The nanobody in this design covers a largely helical face of its target, a DUF4325 domain-containing protein from candidate-phyla bacteria. Charged and polar side chains surround hydrophobic ones there, with a strand running alongside. Every structure and effect described here comes from computer prediction, not measurement.

Target sequence: MENTVKIKKRYLFFRKEAKKILRDIFKIKNEQKNLKNIYLDFLQVAFISRSFSDELLNTINYLESQGVLVDIINLKPNLKKLINRVEKIKEKIQKETGLGVVDK

Starting nanobody: QVQLVESGGGLVQAEGSLRLSCLVSGDVPDILWMGWYRQAPGKQREFVARISGEGATYYADSVRGRFTISKDNSKKTLYLQMGSLQPEDTAVYYCRLDRDRTYWGQGTQVTVSS

A model of the two together, with the target as the first chain:
């Protein structure tokens, strides 16, 4: 699909890798006016860190604030569970402090 | 097997209010995210709001402050309370649920007249 960002790395450790995904998305949006639906294809991904996951969630939340539908496809179940756990921790911190993401 | 059925759409005047419901049928033990999306004629489907398993809510800037997403786990129902409706909110509204895969409802039409 032309609106798909295929994640080529097998291991994702760093926040900068999630930020690169955002830049790749903006490249697609710049080429396809008013793109509102993006697929992130995790087929090749075997591992993600908690730091990457936290920044990925920031990226998704930002895109959603702009009305963009983000669909994560081919994500392995254990990685999905990790993202959910990171989101839960992130949300708990936000509720308790009234702030966004704090240091990880 | 999971099915999503939206209801509550209709015709409403600008500045009016409407409450959408999405009934979730089937066994859904591992719900990740639930949300509302919309598609106007000739437009791409876009994000409106979602609610996490822990109850945190997220909104598109275009609806923040006017729309409220909520859920009732006992009734297996997701809600979207829409206030201060404008003609640009006219669309088919879809319920979405993410667990093992993504599930979509068939949609409910919301039409806002001026």
């Amino acid at each position: 699909m032309e609106n798909t960002v295929k994640i080529k790395k097998r291991y994702l450790f760093f926040r900068k890798e999630a930020k690169k995904i955002l830049r790749d998305i903006f490249k697609i949006k710049n080429e396809q006016k008013n793109l509102k639906n993006i697929y992130l294809d995790f087929l090749q991904v075997a591992f993600i860190s908690r730091s990457f996951s936290d920044e990925l969630l920031n990226t998704i939340n930002y895109l959603e604030s702009q009305g963009v539908l983000v669909d994560i496809i081919n994500l392995k179940p254990n990685l999905k569970k990790l993202i959910n756990r990171v989101e839960k921790i992130k949300e708990k911190i936000q509720k308790e402090t009234g702030l966004g993401v704090v240091d990880k | 097997q999971v099915q999503l059925v939206e209801s509550g759409g209709g015709l409403v005047q600008a500045e009016g209010s409407l409450r959408l419901s999405c009934l979730v049928s089937g066994d859904v033990p591992d719900i990740l995210w639930m949300g509302w999306y919309r598609q106007a004629p000739g437009k791409q489907r876009e994000f409106v709001a979602r609610i996490s398993g822990e109850g945190a809510t997220y909104y598109a800037d275009s609806v923040r402050g006017r729309f409220t997403i909520s859920k009732d786990n006992s009734k297996k129902t997701l809600y979207l309370q829409m206030g201060s409706l404008q003609p640009e909110d006219t669309a088919v509204y879809y319920c979405r649920l993410d667990r093992d895969r993504t599930y979509w409802g068939q949609g409910t039409q919301v039409t806002v007249s001026s």

Residues are numbered sequentially along each chain, without an antibody numbering scheme. All changes are in the nanobody, and each variant is built on and compared with the best design so far.

## Variant 1

Problem: In CDR2, E54 rests against the target's K88, while Y58 lies on its N61 and hydrogen-bonds to its E91. What do E54V and Y58L do?

Solution: They are predicted to be harmless, but are not kept. The nanobody shifts, V54 meets target N84, and L58 only grazes N61 and Q94. New CDR1 contacts may offset the lost hydrogen bond.

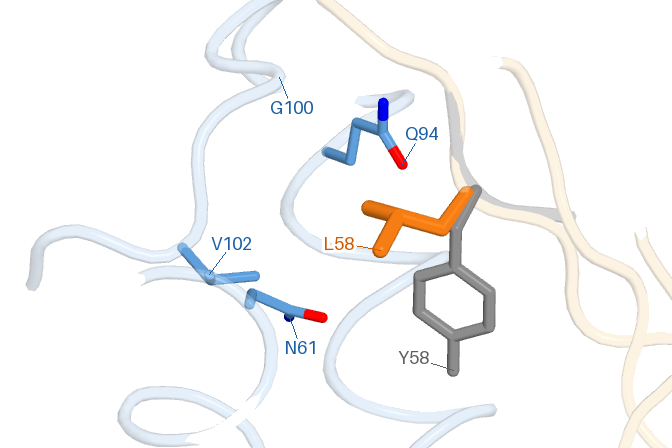
Y58L near target N61 and Q94, with the old side chain gray, the new one orange and target residues blue. Dashes in these pictures mark polar contacts in a single prediction; the discussion ignores those that don't recur across predictions.

## Variant 2

Problem: W33 in CDR1 touches target L57 and hydrogen-bonds to E87. What happens with W33Y and, beside target K88, E54W?

Solution: The predicted loss is large, and both are dropped. No reliable pose emerges, so contacts cannot show whether the smaller ring at 33 or the bulk at 54 matters more.

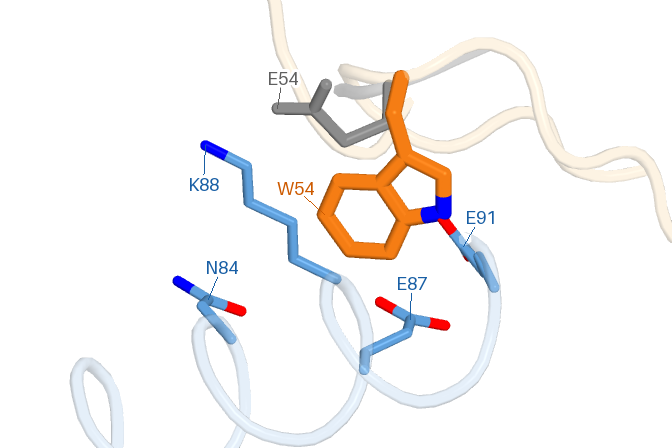
E54W overlaid on the earlier pose, near target N84, E87, K88 and E91.

## Variant 3

Problem: In CDR2, R50 hydrogen-bonds to target N61 and forms salt bridges with E64 and E87; S52 hydrogen-bonds to E91. Can R50Y and S52K substitute?

Solution: The calculation strongly disfavors the pair, which is discarded. The placement is uncertain, but tyrosine plausibly cannot replace a positive charge between two glutamates.

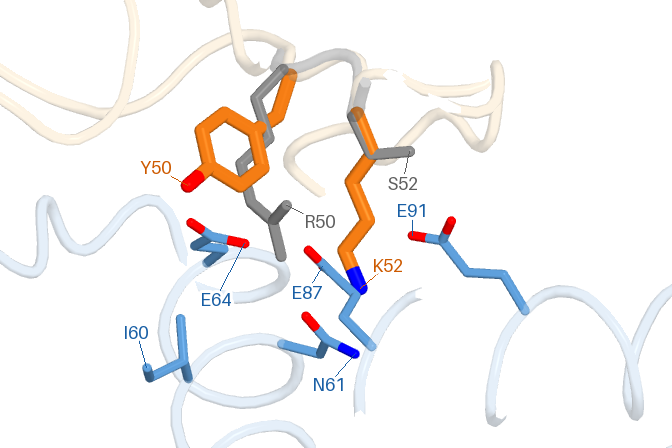
R50Y and S52K overlaid on the earlier pose, near target N61, E64, E87 and E91.

## Variant 4

Problem: A56 in CDR2 leans on target E91, and Y58 contacts N61 and E91. How do A56G and Y58R fare?

Solution: The modelled interaction gets stronger, and both are carried forward. R58 hydrogen-bonds to target N61, while G56 hardly reaches E91. The pose shifts, bringing L32 onto target I83 and W33 onto I72. Variant 1 made those contacts too, so arginine's long polar side chain may be the difference.

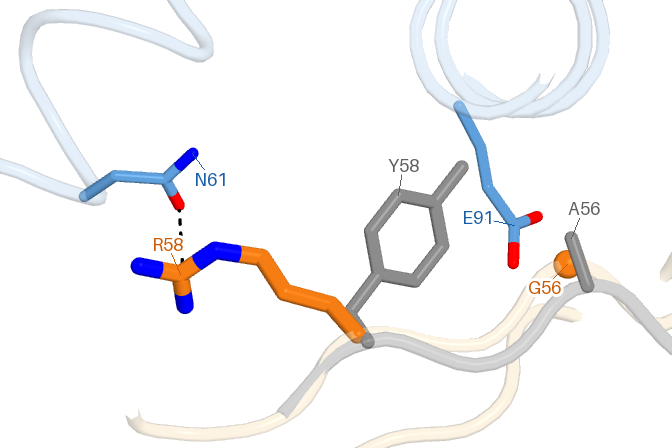
Y58R and A56G with target N61 and E91.

## Variant 5

Problem: W33 now contacts target L57, I60, I72 and E87, and R58 hydrogen-bonds to N61. What follows from W33R and R58Y?

Solution: The calculation is about indifferent, and neither is kept. R33 makes only glancing contacts, Y58 regains target E91, and the shifted framework engages N34 and K36. These gains may compensate for losing the tryptophan's packing.

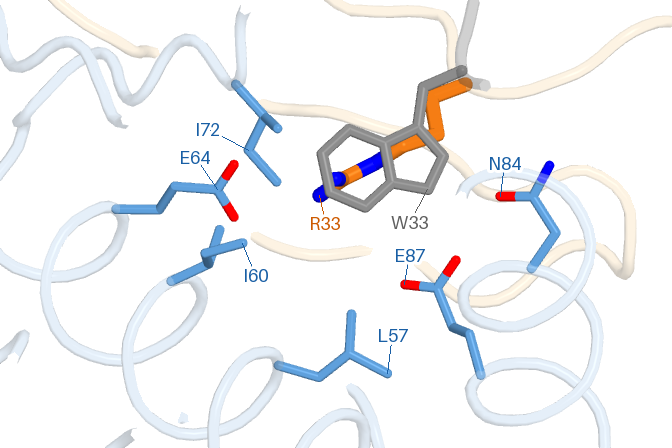
W33R among target L57, I60, E64, I72 and E87.

## Variant 6

Problem: R58 hydrogen-bonds to target N61, and R99 in CDR3 makes a backbone hydrogen bond with K80. What about R58K with R99S?

Solution: The pair is computed to be neutral and is not adopted. K58 still lies against target N61, without the hydrogen bond. S99 retains the bond to K80, presumably because a backbone contact needs no particular side chain.

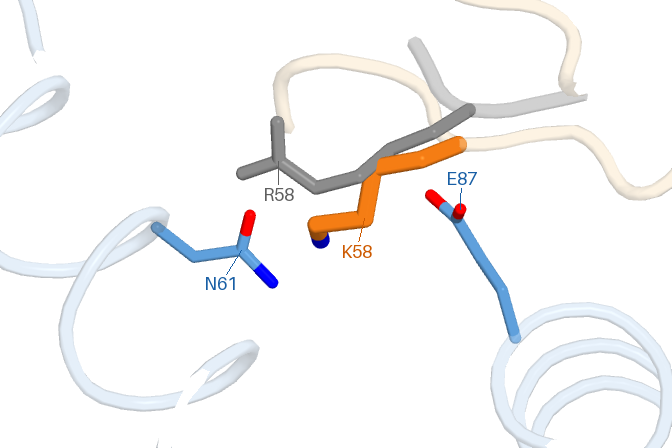
R58K with target N61 and E87.

## Variant 7

Problem: L32 in CDR1 nestles against target K80 and I83, and R99 bonds to K80. What is the effect of L32V and R99L?

Solution: They are predicted to be very harmful and are dropped. The model cannot settle on a pose. Valine may fit the hydrophobic patch poorly, though R99L could also contribute.

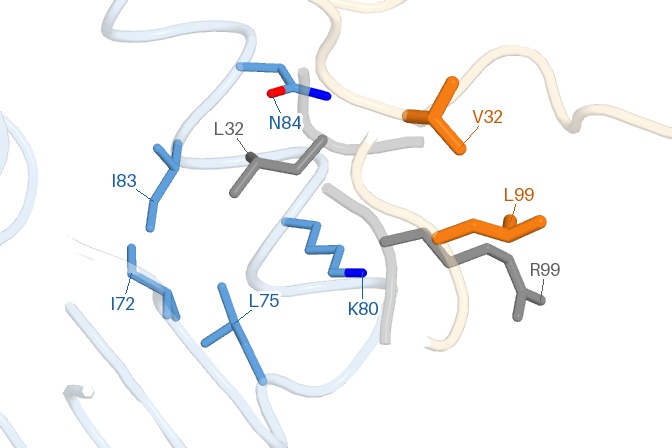
L32V and R99L near target I72, L75, K80 and I83.

## Variant 8

Problem: Again R58 contacts target N61, and R99 contacts K80. What if the changes are R58L and R99S?

Solution: The modelled interaction gets much weaker, so neither stays. S99 keeps its bond, but L58 scarcely reaches target N61. Only position 58 differs from variant 6, suggesting that this background prefers a long polar side chain to leucine.

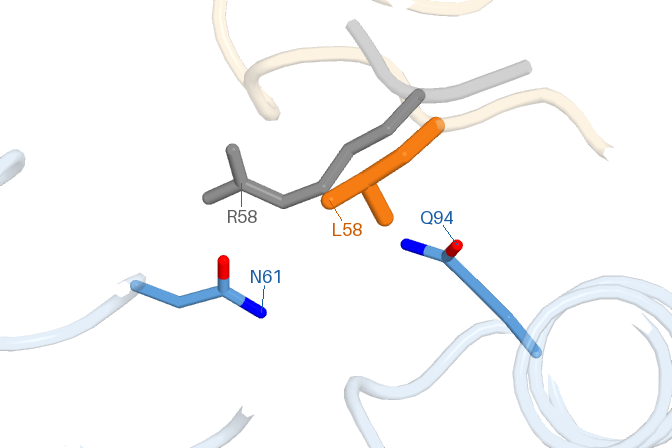
R58L with target N61 and Q94.

## Variant 9

Problem: L32 touches target K80 and I83, S52 touches N84, and T102 in CDR3 touches D71. How do L32I, S52D and T102I perform?

Solution: The trio is computed to be highly unfavorable and is set aside. Without a dependable pose, the cause is open: isoleucine branches differently from leucine, and aspartate brings negative charge near target E87.

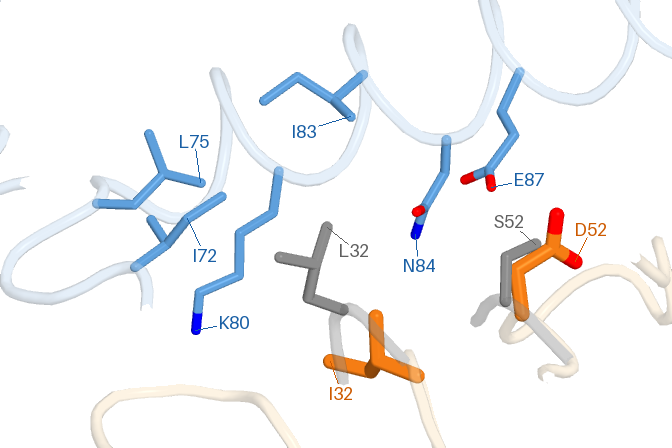
L32I and S52D overlaid on the earlier pose, near target K80, I83, N84 and E87.

## Variant 10

Problem: G53 in CDR2 brushes target N84, while R58 hydrogen-bonds to N61. What do G53S and R58L bring?

Solution: The result is a predicted loss, and neither is retained. S53 gains a hydrogen bond to target N84, and T102 one to D71. These apparently cannot make up for L58's poor contact with N61.

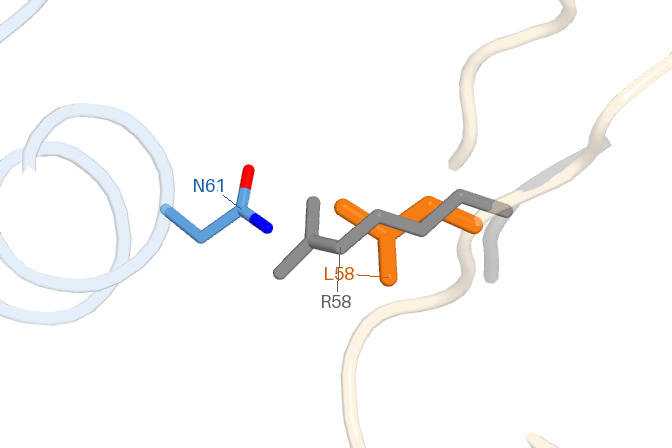
R58L beside target N61.

## Variant 11

Problem: E54 now lies on target N84, with a backbone hydrogen bond to K88, and T102 lies on D71. Do E54L and T102R suit these places?

Solution: The calculation heavily disfavors them, and both are dropped. Neither new residue keeps a stable contact, although arginine could in principle pair with target D71. The pose shifts and W33 leaves target L57 and I72, which may contribute.

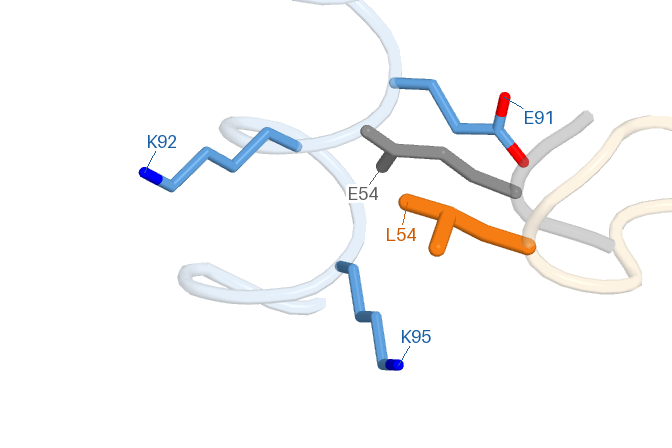
E54L in the shifted pose, near target E91, K92 and K95.

## Variant 12

Problem: D30 in CDR1 bonds through its backbone to target K80, R50 engages N61 and E87, and E54 contacts N84 and K88. What comes of D30H, R50Y and E54G?

Solution: A large predicted loss rules them out, and no convincing pose appears. R50Y recurs from variant 3, making the missing charge a suspect, though it is never tested alone.

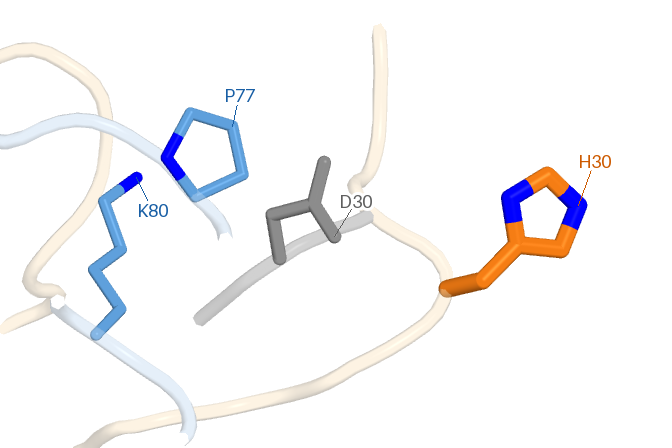
D30H overlaid on the earlier pose, near target P77 and K80.

## Variant 13

Problem: I31 in CDR1 only skims target N84, as G56 does E91. What do I31V and G56A accomplish?

Solution: They are predicted to be helpful, and both are kept. The backbone of V31 hydrogen-bonds to target N84, and A56 fits against E87, K88 and E91. The restored methyl probably fills a small gap, though either change could drive the gain.

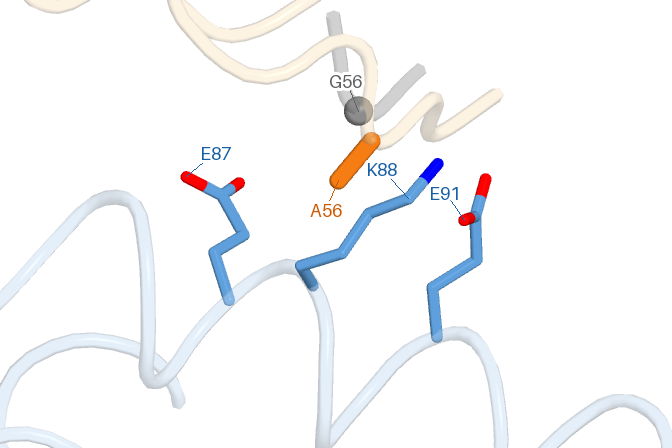
G56A with target E87, K88 and E91.

## Variant 14

Problem: P29 in CDR1 has no lasting target contact, R99 bonds to target K80, and T102 grazes D71. What happens with P29S, R99S and T102V?

Solution: The calculation favors this variant, and all three are carried forward. S29 stays clear of the target, S99 keeps the backbone bond, and V102 settles against target D71. D30 also reaches target P77. Closer packing may help, but no single change can be credited.

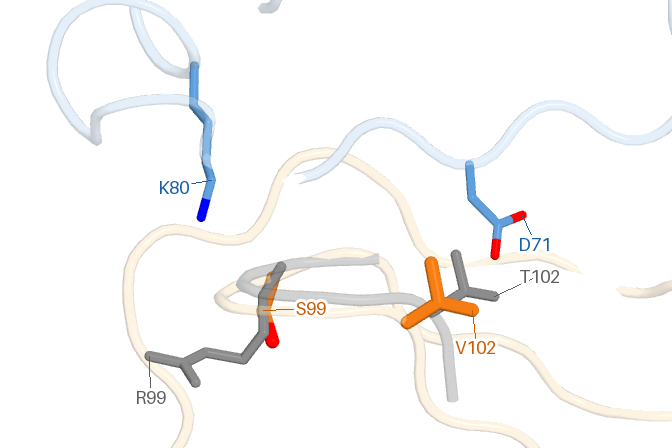
R99S and T102V with target D71 and K80.

## Variant 15

Problem: A56 sits against target E87, K88 and E91, and R58 bonds to N61. How do A56H and R58A fare?

Solution: The modelled interaction becomes far weaker, and neither is kept. H56 retains only target K88, while A58 loses contact. Histidine is probably too large for its space, and alanine too short to reach N61.

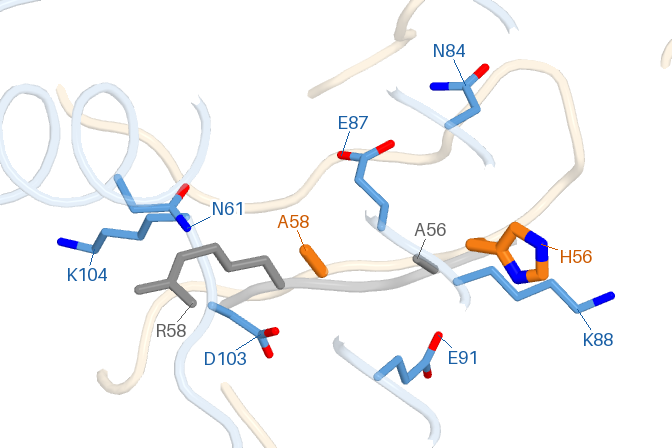
A56H and R58A near target N61, E87, K88 and E91.

## Variant 16

Problem: R50 links target N61, E64 and E87, while G53 lightly touches N84. What do R50L and G53Y do?

Solution: They are computed to be very unfavorable and are discarded. The pose is unresolved, but leucine can form none of R50's polar bonds, and tyrosine at 53 may crowd the interface.

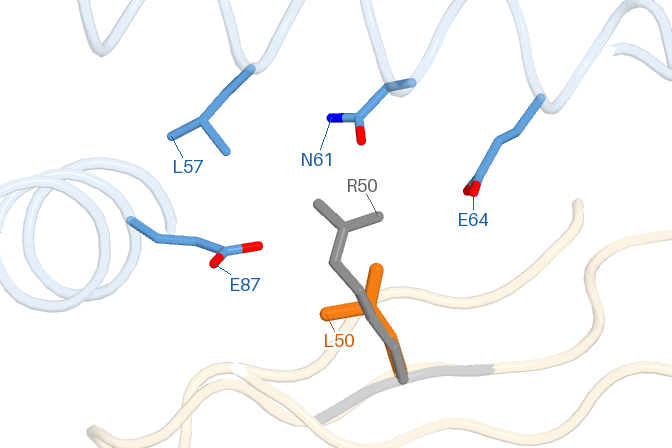
R50L overlaid on the earlier pose, near target L57, N61, E64 and E87.

## Variant 17

Problem: R58 hydrogen-bonds to target N61, and S99 to K80. What if R58Y and S99R restore the starting residues?

Solution: The reversal is predicted to be harmless, but is not adopted. Y58 still lies on target N61, and R99 keeps the backbone bond. D30 gains a salt bridge to target K80 as R50 loses one to E64, so the effects may cancel.

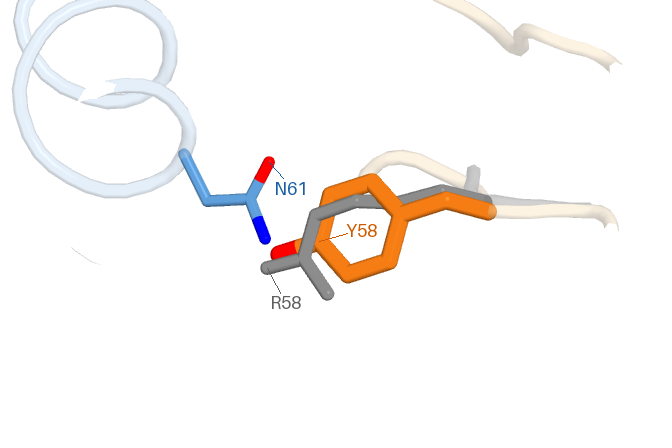
R58Y beside target N61.

## Variant 18

Problem: L32 contacts target K80 and I83, G55 brushes K88 and E91, and A56 contacts E87, K88 and E91. What follows from L32R, G55R and A56G?

Solution: The predicted loss is large, and all are dropped. No trustworthy pose remains. A positive charge beside target K80 and hydrophobic I83 is one plausible cause.

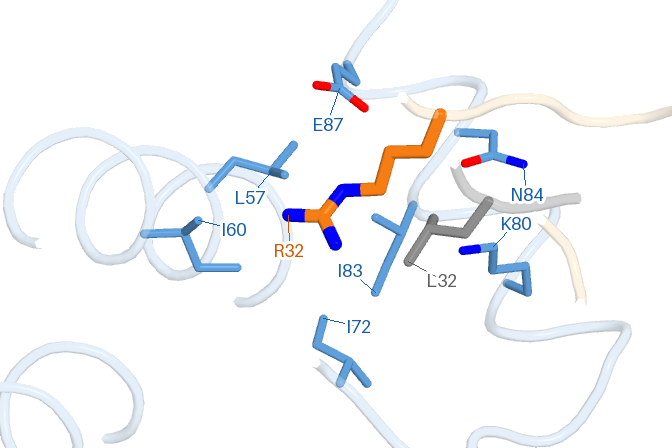
L32R among target I60, I72, K80, I83 and N84.

## What this target wants

The best design overall is variant 14, carrying P29S, I31V, Y58R, R99S and T102V. Its pose is confidently modelled, with a large predicted gain over the start.

Final nanobody: QVQLVESGGGLVQAEGSLRLSCLVSGDVSDVLWMGWYRQAPGKQREFVARISGEGATRYADSVRGRFTISKDNSKKTLYLQMGSLQPEDTAVYYCRLDSDRVYWGQGTQVTVSS

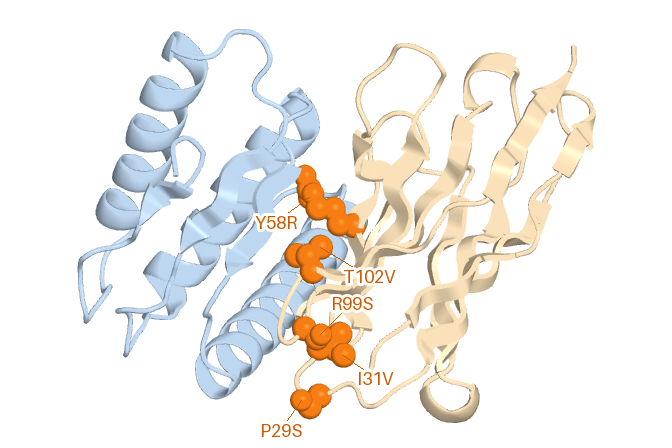
The final complex, with the target pale blue, the nanobody pale orange and changed side chains as orange spheres.

The predictions favor a hydrophobic center with polar bonds around it. Nanobody L32 packs against target K80 and I83, and W33 covers L57, I60 and I72, although one variant tolerates arginine at 33. R50 supplies a positive charge between target E64 and E87. Every variant replacing L32 or R50 is strongly disfavored, always alongside other changes.

Position 58 appears to want a side chain that reaches target N61: arginine, lysine or tyrosine. Alanine suits 56, against the helix bearing target E87, K88 and E91. Nanobody positions 30, 31 and 99 bond through their backbones, and 99 accepts serine or arginine. Along the target's strand, nanobody R96 and V102 meet D71, while framework Y37, R45 and W104 cover L69.

The predictions argue against removing the charge at 50, reshaping L32, or replacing R58 with leucine or alanine. More tentatively, they also argue against crowding positions 52 to 56 with large side chains.